An arginine on a helix of the target sat in the middle of this binding site, with the loops of an antibody heavy chain gathered around it. The target was an anti-sigma factor antagonist from Micromonosporaceae, and the binder was an antibody Fv. Every structure and outcome I'll describe was computed, and none was measured in an experiment.

Here is the target sequence: MAFDCTIERQDDRLVVVPEGDIDVASAAAMRQVLQQIMDRREYHHIDVDMRAVTFLDSSGLGMFVAAHRAATARGVALRLIEPGPVVRMVLEVTNLNEVLTGTTAQPS

And here is the starting design: VH: EVQLVQSGAEVKKPGSSVKVSCKASGYTFSSRLYSWVRQAPGQGLEWMGEIIPVLGTTYYAQKFQGRVTITADESTSTAYMELSSLRSEDTAVYYCARPENVVDTTLTYWGQGTLVTVSS VL: NFMLTQPHSVSESPGKTVTISCTRSSGSIGADYIQWYQQRPGSAPTTVIYRNSQRPSGVPDRFSGSIDSSSNSASLTISGLKTEDEADYYCQSFDSSLYALVFGGGTKLTVL

Backbone model:
Amino acid sequence: MAFDCTIERQDDRLVVVPEGDIDVASAAAMRQVLQQIMDRREYHHIDVDMRAVTFLDSSGLGMFVAAHRAATARGVALRLIEPGPVVRMVLEVTNLNEVLTGTTAQPS
Amino acid sequence: EVQLVQSGAEVKKPGSSVKVSCKASGYTFSSRLYSWVRQAPGQGLEWMGEIIPVLGTTYYAQKFQGRVTITADESTSTAYMELSSLRSEDTAVYYCARPENVVDTTLTYWGQGTLVTVSS
Amino acid sequence: NFMLTQPHSVSESPGKTVTISCTRSSGSIGADYIQWYQQRPGSAPTTVIYRNSQRPSGVPDRFSGSIDSSSNSASLTISGLKTEDEADYYCQSFDSSLYALVFGGGTKLTVL
Repeated sequence: MAFDCTIERQDDRLVVVPEGDIDVASAAAMRQVLQQIMDRREYHHIDVDMRAVTFLDSSGLGMFVAAHRAATARGVALRLIEPGPVVRMVLEVTNLNEVLTGTTAQPS
Repeated sequence: EVQLVQSGAEVKKPGSSVKVSCKASGYTFSSRLYSWVRQAPGQGLEWMGEIIPVLGTTYYAQKFQGRVTITADESTSTAYMELSSLRSEDTAVYYCARPENVVDTTLTYWGQGTLVTVSS
Repeated sequence: NFMLTQPHSVSESPGKTVTISCTRSSGSIGADYIQWYQQRPGSAPTTVIYRNSQRPSGVPDRFSGSIDSSSNSASLTISGLKTEDEADYYCQSFDSSLYALVFGGGTKLTVL
């Protein structure tokens, strides 16, 4: 499936909506989008709506971990929301569900 | 309780390689991040690279790109750092360290360090 | 990419206050969180400040961290100095363009 990505603005929150497969090539494109958003420093919340994501491999997960880590370092809340069954299974098998779908900061 | 136990000190010749191990105990090994930091005698801390074992994802500092290889063995809960083409300036204490969770940039838990001496 | 610069050494008397600076070479100091580590001779580093100003459990409240945008620097402040505070101190940040941790050069604190 071809990869596509849309962005919706909601005040201090940005919702990024990828569609299709997140693999090596589309993960690179997604990484660039997320990096540009974070470099602008206009948003403290970034939600990545995963409901239209049909495939997610370790390259895509690695990209989301890296993006989340960059966001955490800057005090930006980045999270994956609305994972479908395939994405949810991948997150559970890798034990990354809580980190990527929960709050961005380590407990104070 | 999180513990990172490293392999013992090594003495190496210039041009050779060294492989330092870091055995993790406690909770889940594969979904954590393991970072390698070195410290030459009387010098500061220098980040070398990291791995997330469950993803196989590695990042290396530019200075070490091409000479460092970081790997993990999930069956033994052990991370490894291998540095090749050793020079005398690679004499240092090598630490493994990890954050509380994979997205934190604070290194919370540290191994005891492994002294690698490179001499002719 | 950027560098973090610390004074090579600082010294102060017991009971006094010391401040160790950490200056960022490019980009804003406030752009990415600053951590501080203490390292005693022969030991691995331990965290004394994270996320600019937070103290881990067990770190005395006489340790504090701050950032200052006008000087583009972070500071570790230790009040009520004790002889056991004599150590090396490192600041650390994250370079998100390189996905790399960045350490300052380190500061030797002498308490005399």

Numbering runs sequentially along each chain, not by an antibody scheme. I'll call binder residues heavy or light; the others belong to the target.

That arginine was Arg69. It formed a salt bridge with heavy Glu50 and lay against heavy Leu33, Val103 and Thr105. To one side, heavy Val54 and Leu55 covered Thr94, Leu61 and Leu96. To the other, light Tyr33 and Phe94 met Ala73, while light Asp32 paired with Arg74. Each step was compared with the best design so far, which I'll call the reference.

The first step was heavy T105V, in CDR-H3, and scoring it suggested better binding. The threonine had rested against Arg69, whereas the valine settled on Ala73. Exchanging a hydroxyl for a methyl probably suited that small nonpolar neighbour. This design became the reference.

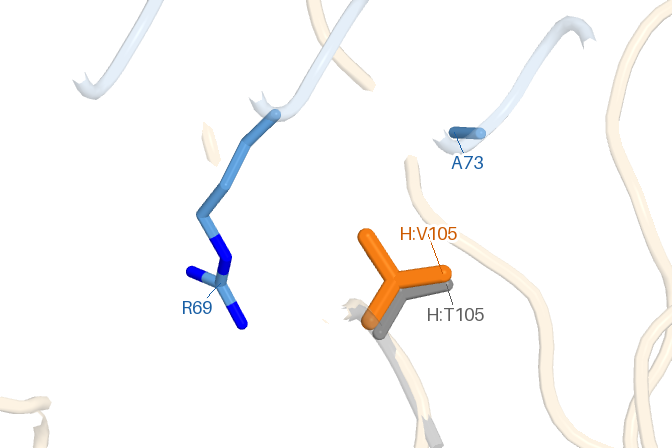
Heavy T105V is shown with the old side chain in gray, the new one in orange, and target Arg69 and Ala73 in blue. The close-ups each come from a single predicted structure, whose polar contacts are dashed; a bond that most other predictions lack is treated as absent in the text.

Next came light S53D, in CDR-L2, classified by the prediction as affinity-neutral. Neither serine nor aspartate kept a lasting contact with the target, so the charge presumably had nothing to act on. The serine stayed.

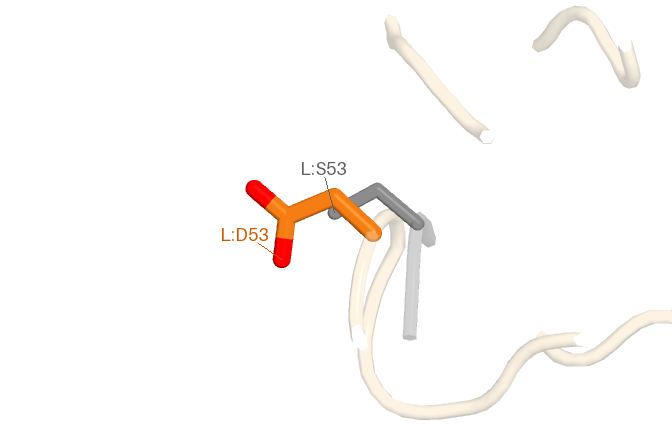
Light S53D is shown with no target residue near enough to draw.

Heavy V103S with heavy V105E was predicted to be a strongly affinity-reducing change. The serine hydrogen-bonded to His68 but gave up the valine's contact with target Val99, and the glutamate put a charge against Ala73. Elsewhere, heavy Leu33 left Arg69 and the salt bridge to Arg74 broke. CDR-H3 seemed to prefer nonpolar side chains here, though I can't divide the blame between the mutations. Both were dropped.

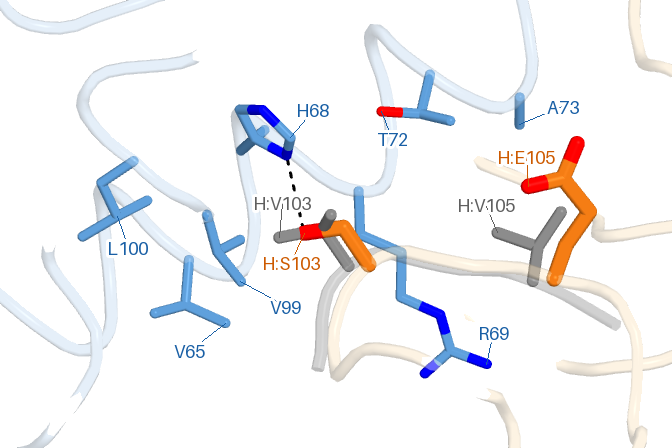
Heavy V103S and V105E appear with target residues including His68, Arg69, Ala73 and Val99.

Introduced into CDR-L3, light F94H severely compromised the predicted affinity. The phenylalanine had spread across Arg69, Ala70 and Ala73, but histidine only grazed Arg69. Nearby, light Tyr99 traded Arg69 for Arg31. A smaller, more polar ring was probably a poor cover for those alanines, and the reference stood.

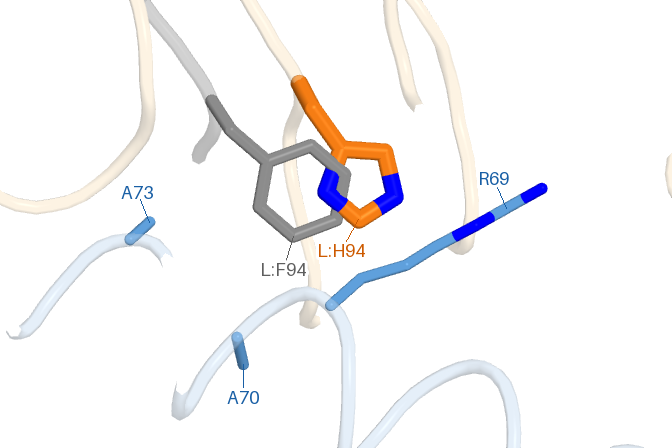
Light F94H is drawn beside target Arg69, Ala70 and Ala73.

Scoring heavy L55I together with light D32F suggested poorer binding. In CDR-H2, leucine had reached Ser58, Leu61 and Leu96, while isoleucine held only Leu61. In CDR-L1, phenylalanine lay against Ala73 and Arg74 but could not supply the aspartate's salt bridge. Either loss could have mattered, and neither mutation was kept.

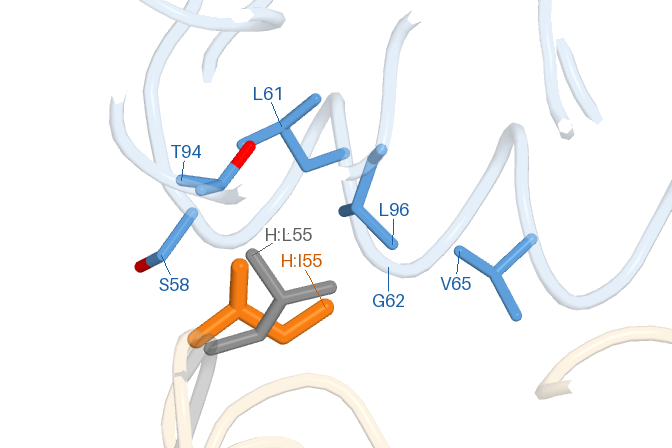
Heavy L55I is shown among target residues including Ser58, Leu61 and Leu96.

The pair light Y33F and light Y99N was classified, by prediction, as affinity-enhancing. In CDR-L1, phenylalanine preserved the backbone hydrogen bond to Ala73 and the packing on Ala73 and Gly75, and touched Arg74 in place of Thr72. In CDR-L3, tyrosine had leaned on Ala66 and Arg69 and hydrogen-bonded to the latter, whereas asparagine scarcely reached either. These contacts don't readily explain the gain. Both mutations entered the reference.

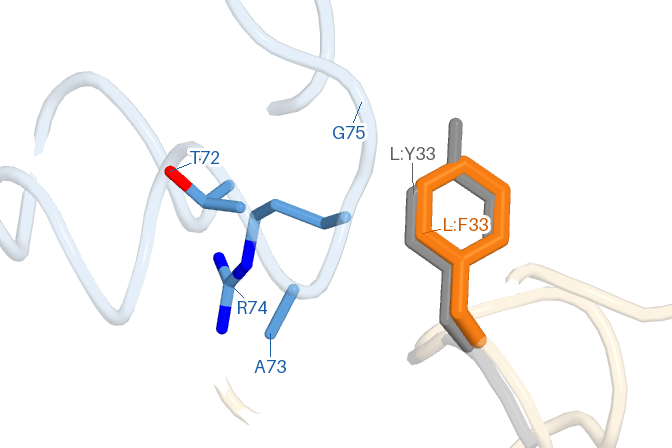
Light Y33F appears alongside target Thr72, Ala73, Arg74 and Gly75.

In the modelled complex, heavy S31M was an affinity-neutral change. This CDR-H1 serine had hydrogen-bonded to Asn95, in a target loop. Methionine kept the contact without the bond, which suggested that the bond was worth little. The reference was unchanged.

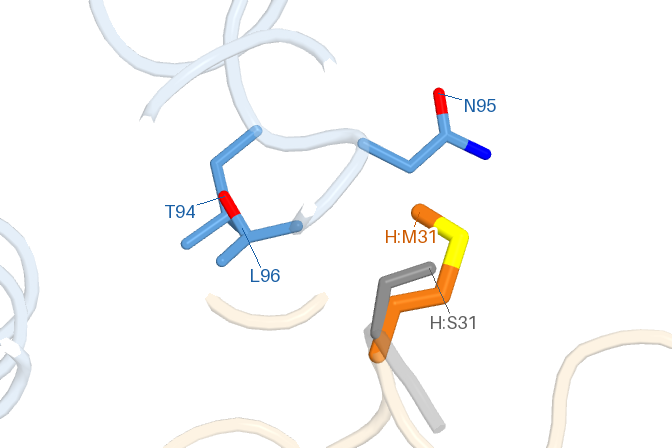
Heavy S31M is drawn with target Thr94, Asn95 and Leu96.

Introduced into CDR-L1, light A31G left the expected affinity about where it was. The hydrogen bond to Arg41 came from the backbone, so glycine could make it too, and the methyl group seemed dispensable. The mutation wasn't carried forward.

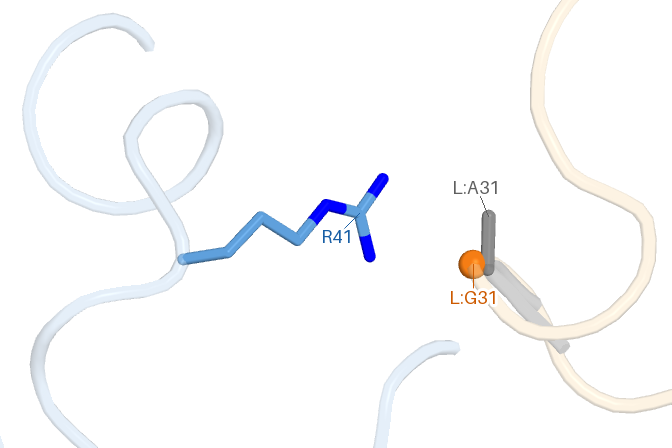
Light A31G is shown next to target Arg41.

Scoring light S96T, in CDR-L3, suggested essentially unchanged binding. Threonine retained a hydroxyl, the hydrogen bonds to Gln35 and Arg74, and the contact with Ala70. An added backbone hydrogen bond to Arg31 brought no evident benefit, so serine remained.

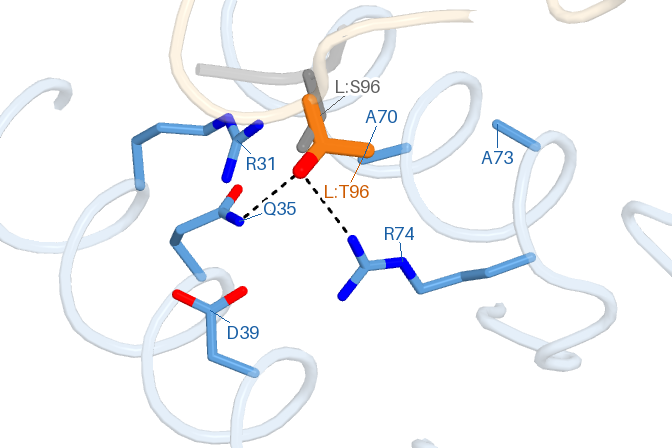
Light S96T appears with target residues including Arg31, Gln35, Ala70 and Arg74.

The next step combined heavy V54T with light F33I, and its predicted class was strongly affinity-reducing. Threonine hardly met Thr94, where the valine had packed. Isoleucine kept the backbone bond and contact with Ala73 but lacked the ring's reach to Arg74 and Gly75, and light Ser96 lost its bond to Gln35. Thinner packing at both positions was a plausible cause, and the pair was discarded.

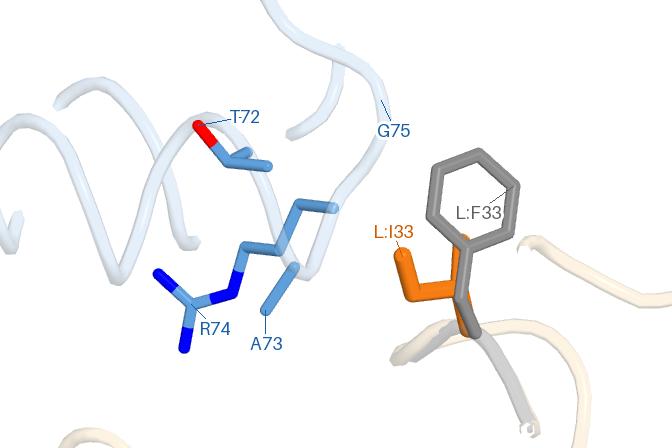
Light F33I is drawn against target Thr72, Ala73, Arg74 and Gly75.

For the binder in its computed complex, light F94L with light N99K was a strongly affinity-reducing change. Leucine still touched Arg69 and Ala73, as phenylalanine had. Lysine packed on Ala66, which asparagine had only brushed, but brought its positive charge near Arg31. Repulsion may have contributed, as may the loss of the bond between light Ser96 and Gln35. The reference held.

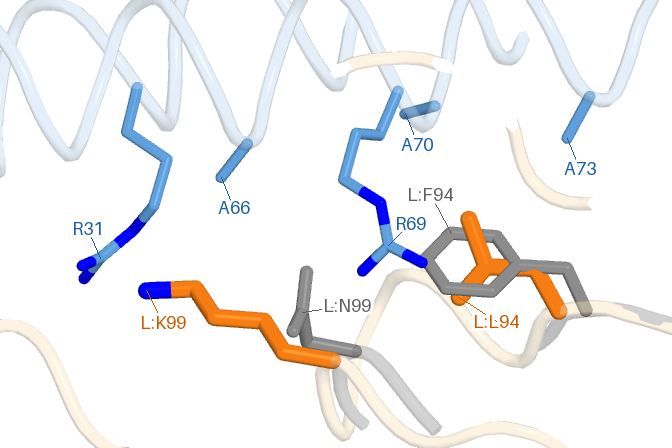
Light F94L and N99K are shown with target Arg31, Ala66, Arg69, Ala70 and Ala73.

Introduced alone, light S96R gave a predicted affinity that was badly compromised. Arginine kept a hydrogen bond to Gln35 and even gained a salt bridge with Asp39. But where serine had hydrogen-bonded to Arg74, there was now a like charge, and the backbone of light Ala31 switched from Arg41 to Arg74. Repulsion and bulk probably outweighed the new bridge, so serine stayed.

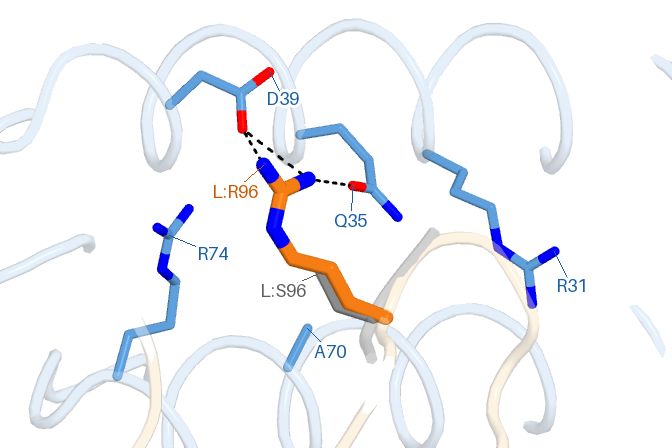
Light S96R appears among target residues including Gln35, Asp39 and Arg74.

Scoring heavy V105D with light F33Y suggested much poorer binding. Aspartate took the valine's place against Ala73, and heavy Leu33 lost Arg69, as it had in the step with glutamate here. The tyrosine resumed its earlier contacts, with Thr72 instead of Arg74. I'd suspect the cost of holding a carboxylate against a nonpolar surface, although neither acid was tried alone. The pair was set aside.

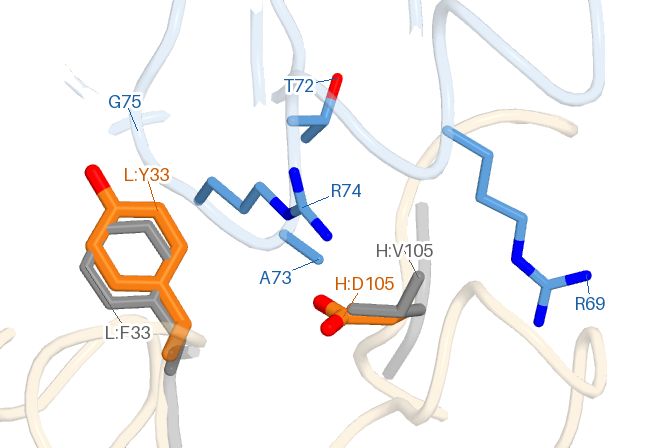
Light F33Y and heavy V105D are drawn with target Arg69, Thr72, Ala73, Arg74 and Gly75.

Then came light A31W, whose computed classification was affinity-enhancing. Alanine had met Arg41 through a backbone hydrogen bond; tryptophan packed against it instead. An indole offers a broad, electron-rich face to an arginine, which might explain a gain where glycine had made no difference. The tryptophan joined the reference.

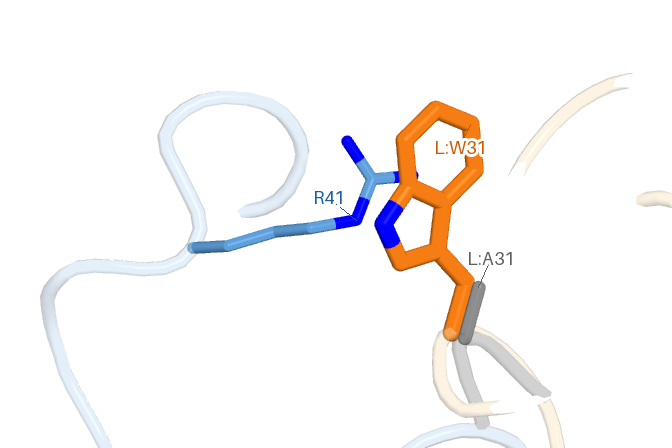
Light A31W is shown beside target Arg41.

In the predicted complex, heavy V103W was a sharply affinity-reducing change. Tryptophan kept the valine's contacts with His68, Arg69 and Val99 and added Thr72, while light Phe33 lost Arg74. The contacts alone hardly account for so large a drop, but the ring may have been too bulky for this spot. Valine was retained.

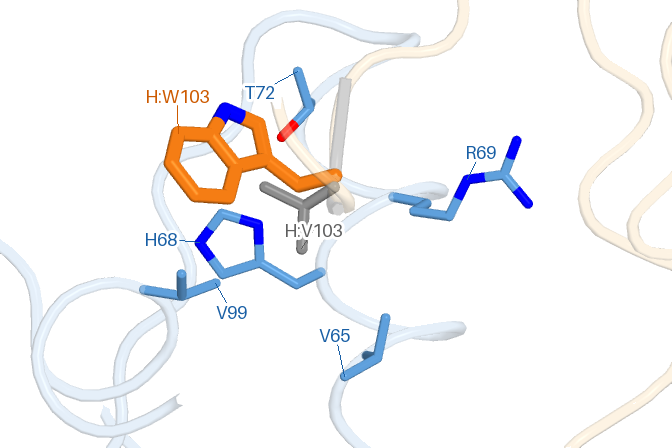
Heavy V103W appears with target Val65, His68, Arg69, Thr72 and Val99.

Introduced into CDR-H2, heavy L55V roughly conserved the modelled affinity. The shorter side chain stayed on Leu61 and exchanged Ser58 and Leu96 for Gly62. This patch apparently tolerated some variation in aliphatic shape, but the reference kept its leucine.

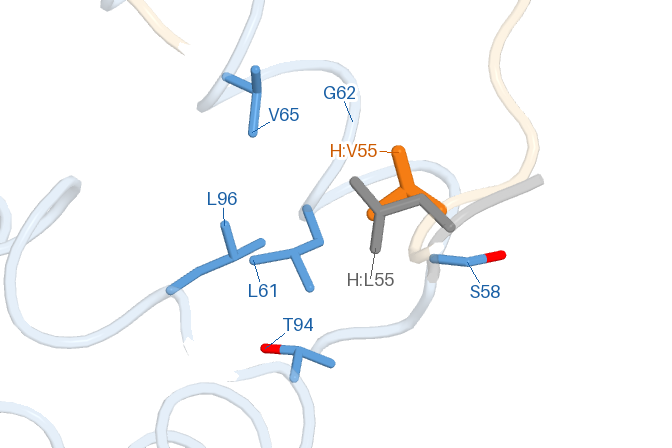
Heavy L55V is drawn among target residues including Ser58, Leu61, Gly62 and Leu96.

Scoring heavy L33H, in CDR-H1, suggested poorer binding. Leucine had lain against Arg69, and histidine made only glancing contact. Heavy Ile52 also came off Val65, and heavy Leu55 moved from Ser58 and Leu96 to Val65. A new hydrogen bond from light Asn99 to Arg69 apparently didn't make up for the lost packing, and the mutation was dropped.

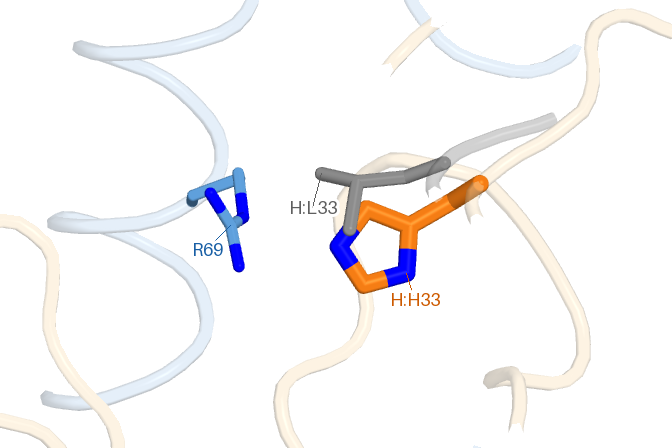
Heavy L33H is shown next to target Arg69.

Light F94L paired with light N99I was classified as affinity-reducing in the prediction. Leucine kept Arg69 and Ala73 but missed Ala70, while isoleucine, like asparagine, only skimmed the target. Light Ser96 again lost Gln35. A decline without the lysine hinted that the ring itself mattered, though leucine was never tried alone. Neither mutation was kept.

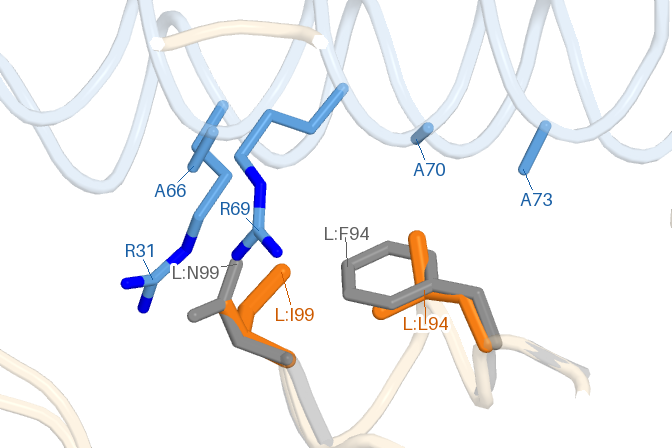
Light F94L and N99I appear with target Arg31, Ala66, Arg69, Ala70 and Ala73.

So the best design overall carried heavy T105V and light A31W, Y33F and Y99N. It was predicted to bind far better than the start, and its interface was modelled with confidence.

Here is its sequence: VH: EVQLVQSGAEVKKPGSSVKVSCKASGYTFSSRLYSWVRQAPGQGLEWMGEIIPVLGTTYYAQKFQGRVTITADESTSTAYMELSSLRSEDTAVYYCARPENVVDVTLTYWGQGTLVTVSS VL: NFMLTQPHSVSESPGKTVTISCTRSSGSIGWDFIQWYQQRPGSAPTTVIYRNSQRPSGVPDRFSGSIDSSSNSASLTISGLKTEDEADYYCQSFDSSLNALVFGGGTKLTVL

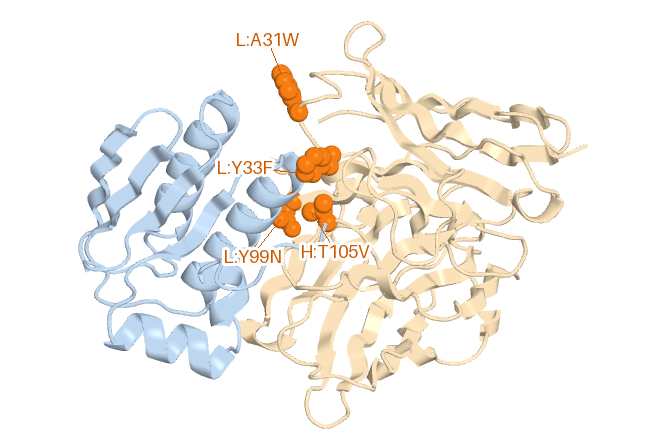
The whole final complex is shown with the target in pale blue, the binder in pale orange, and the side chains that differ from the start as orange spheres.

What, then, did this target want? The predictions favored a nonpolar surround for Arg69, from heavy Leu33, heavy Val103 and light Phe94, with heavy Glu50 answering its charge. Around Ala73 they favored valine at heavy 105 and phenyl rings at light 33 and 94. Arg74 was served by an acid at light 32 and a small hydroxyl side chain at light 96, and Arg41 by tryptophan at light 31. Aliphatic residues at heavy 52, 54, 55 and 102 covered the patch around Leu61, Val65 and Thr94, while light 99 needed no firm contact.

The predictions went against histidine at heavy 33 or light 94, tryptophan at heavy 103, and arginine at light 96. With less certainty, because the mutations came in pairs, they also disfavored acids at heavy 105, polar replacements at heavy 54 and 103, lysine at light 99, and giving up the acid at light 32 or the rings at light 33 and 94. Overall, they favored snug nonpolar cover along the helix, with positive charge kept away from the target's arginines.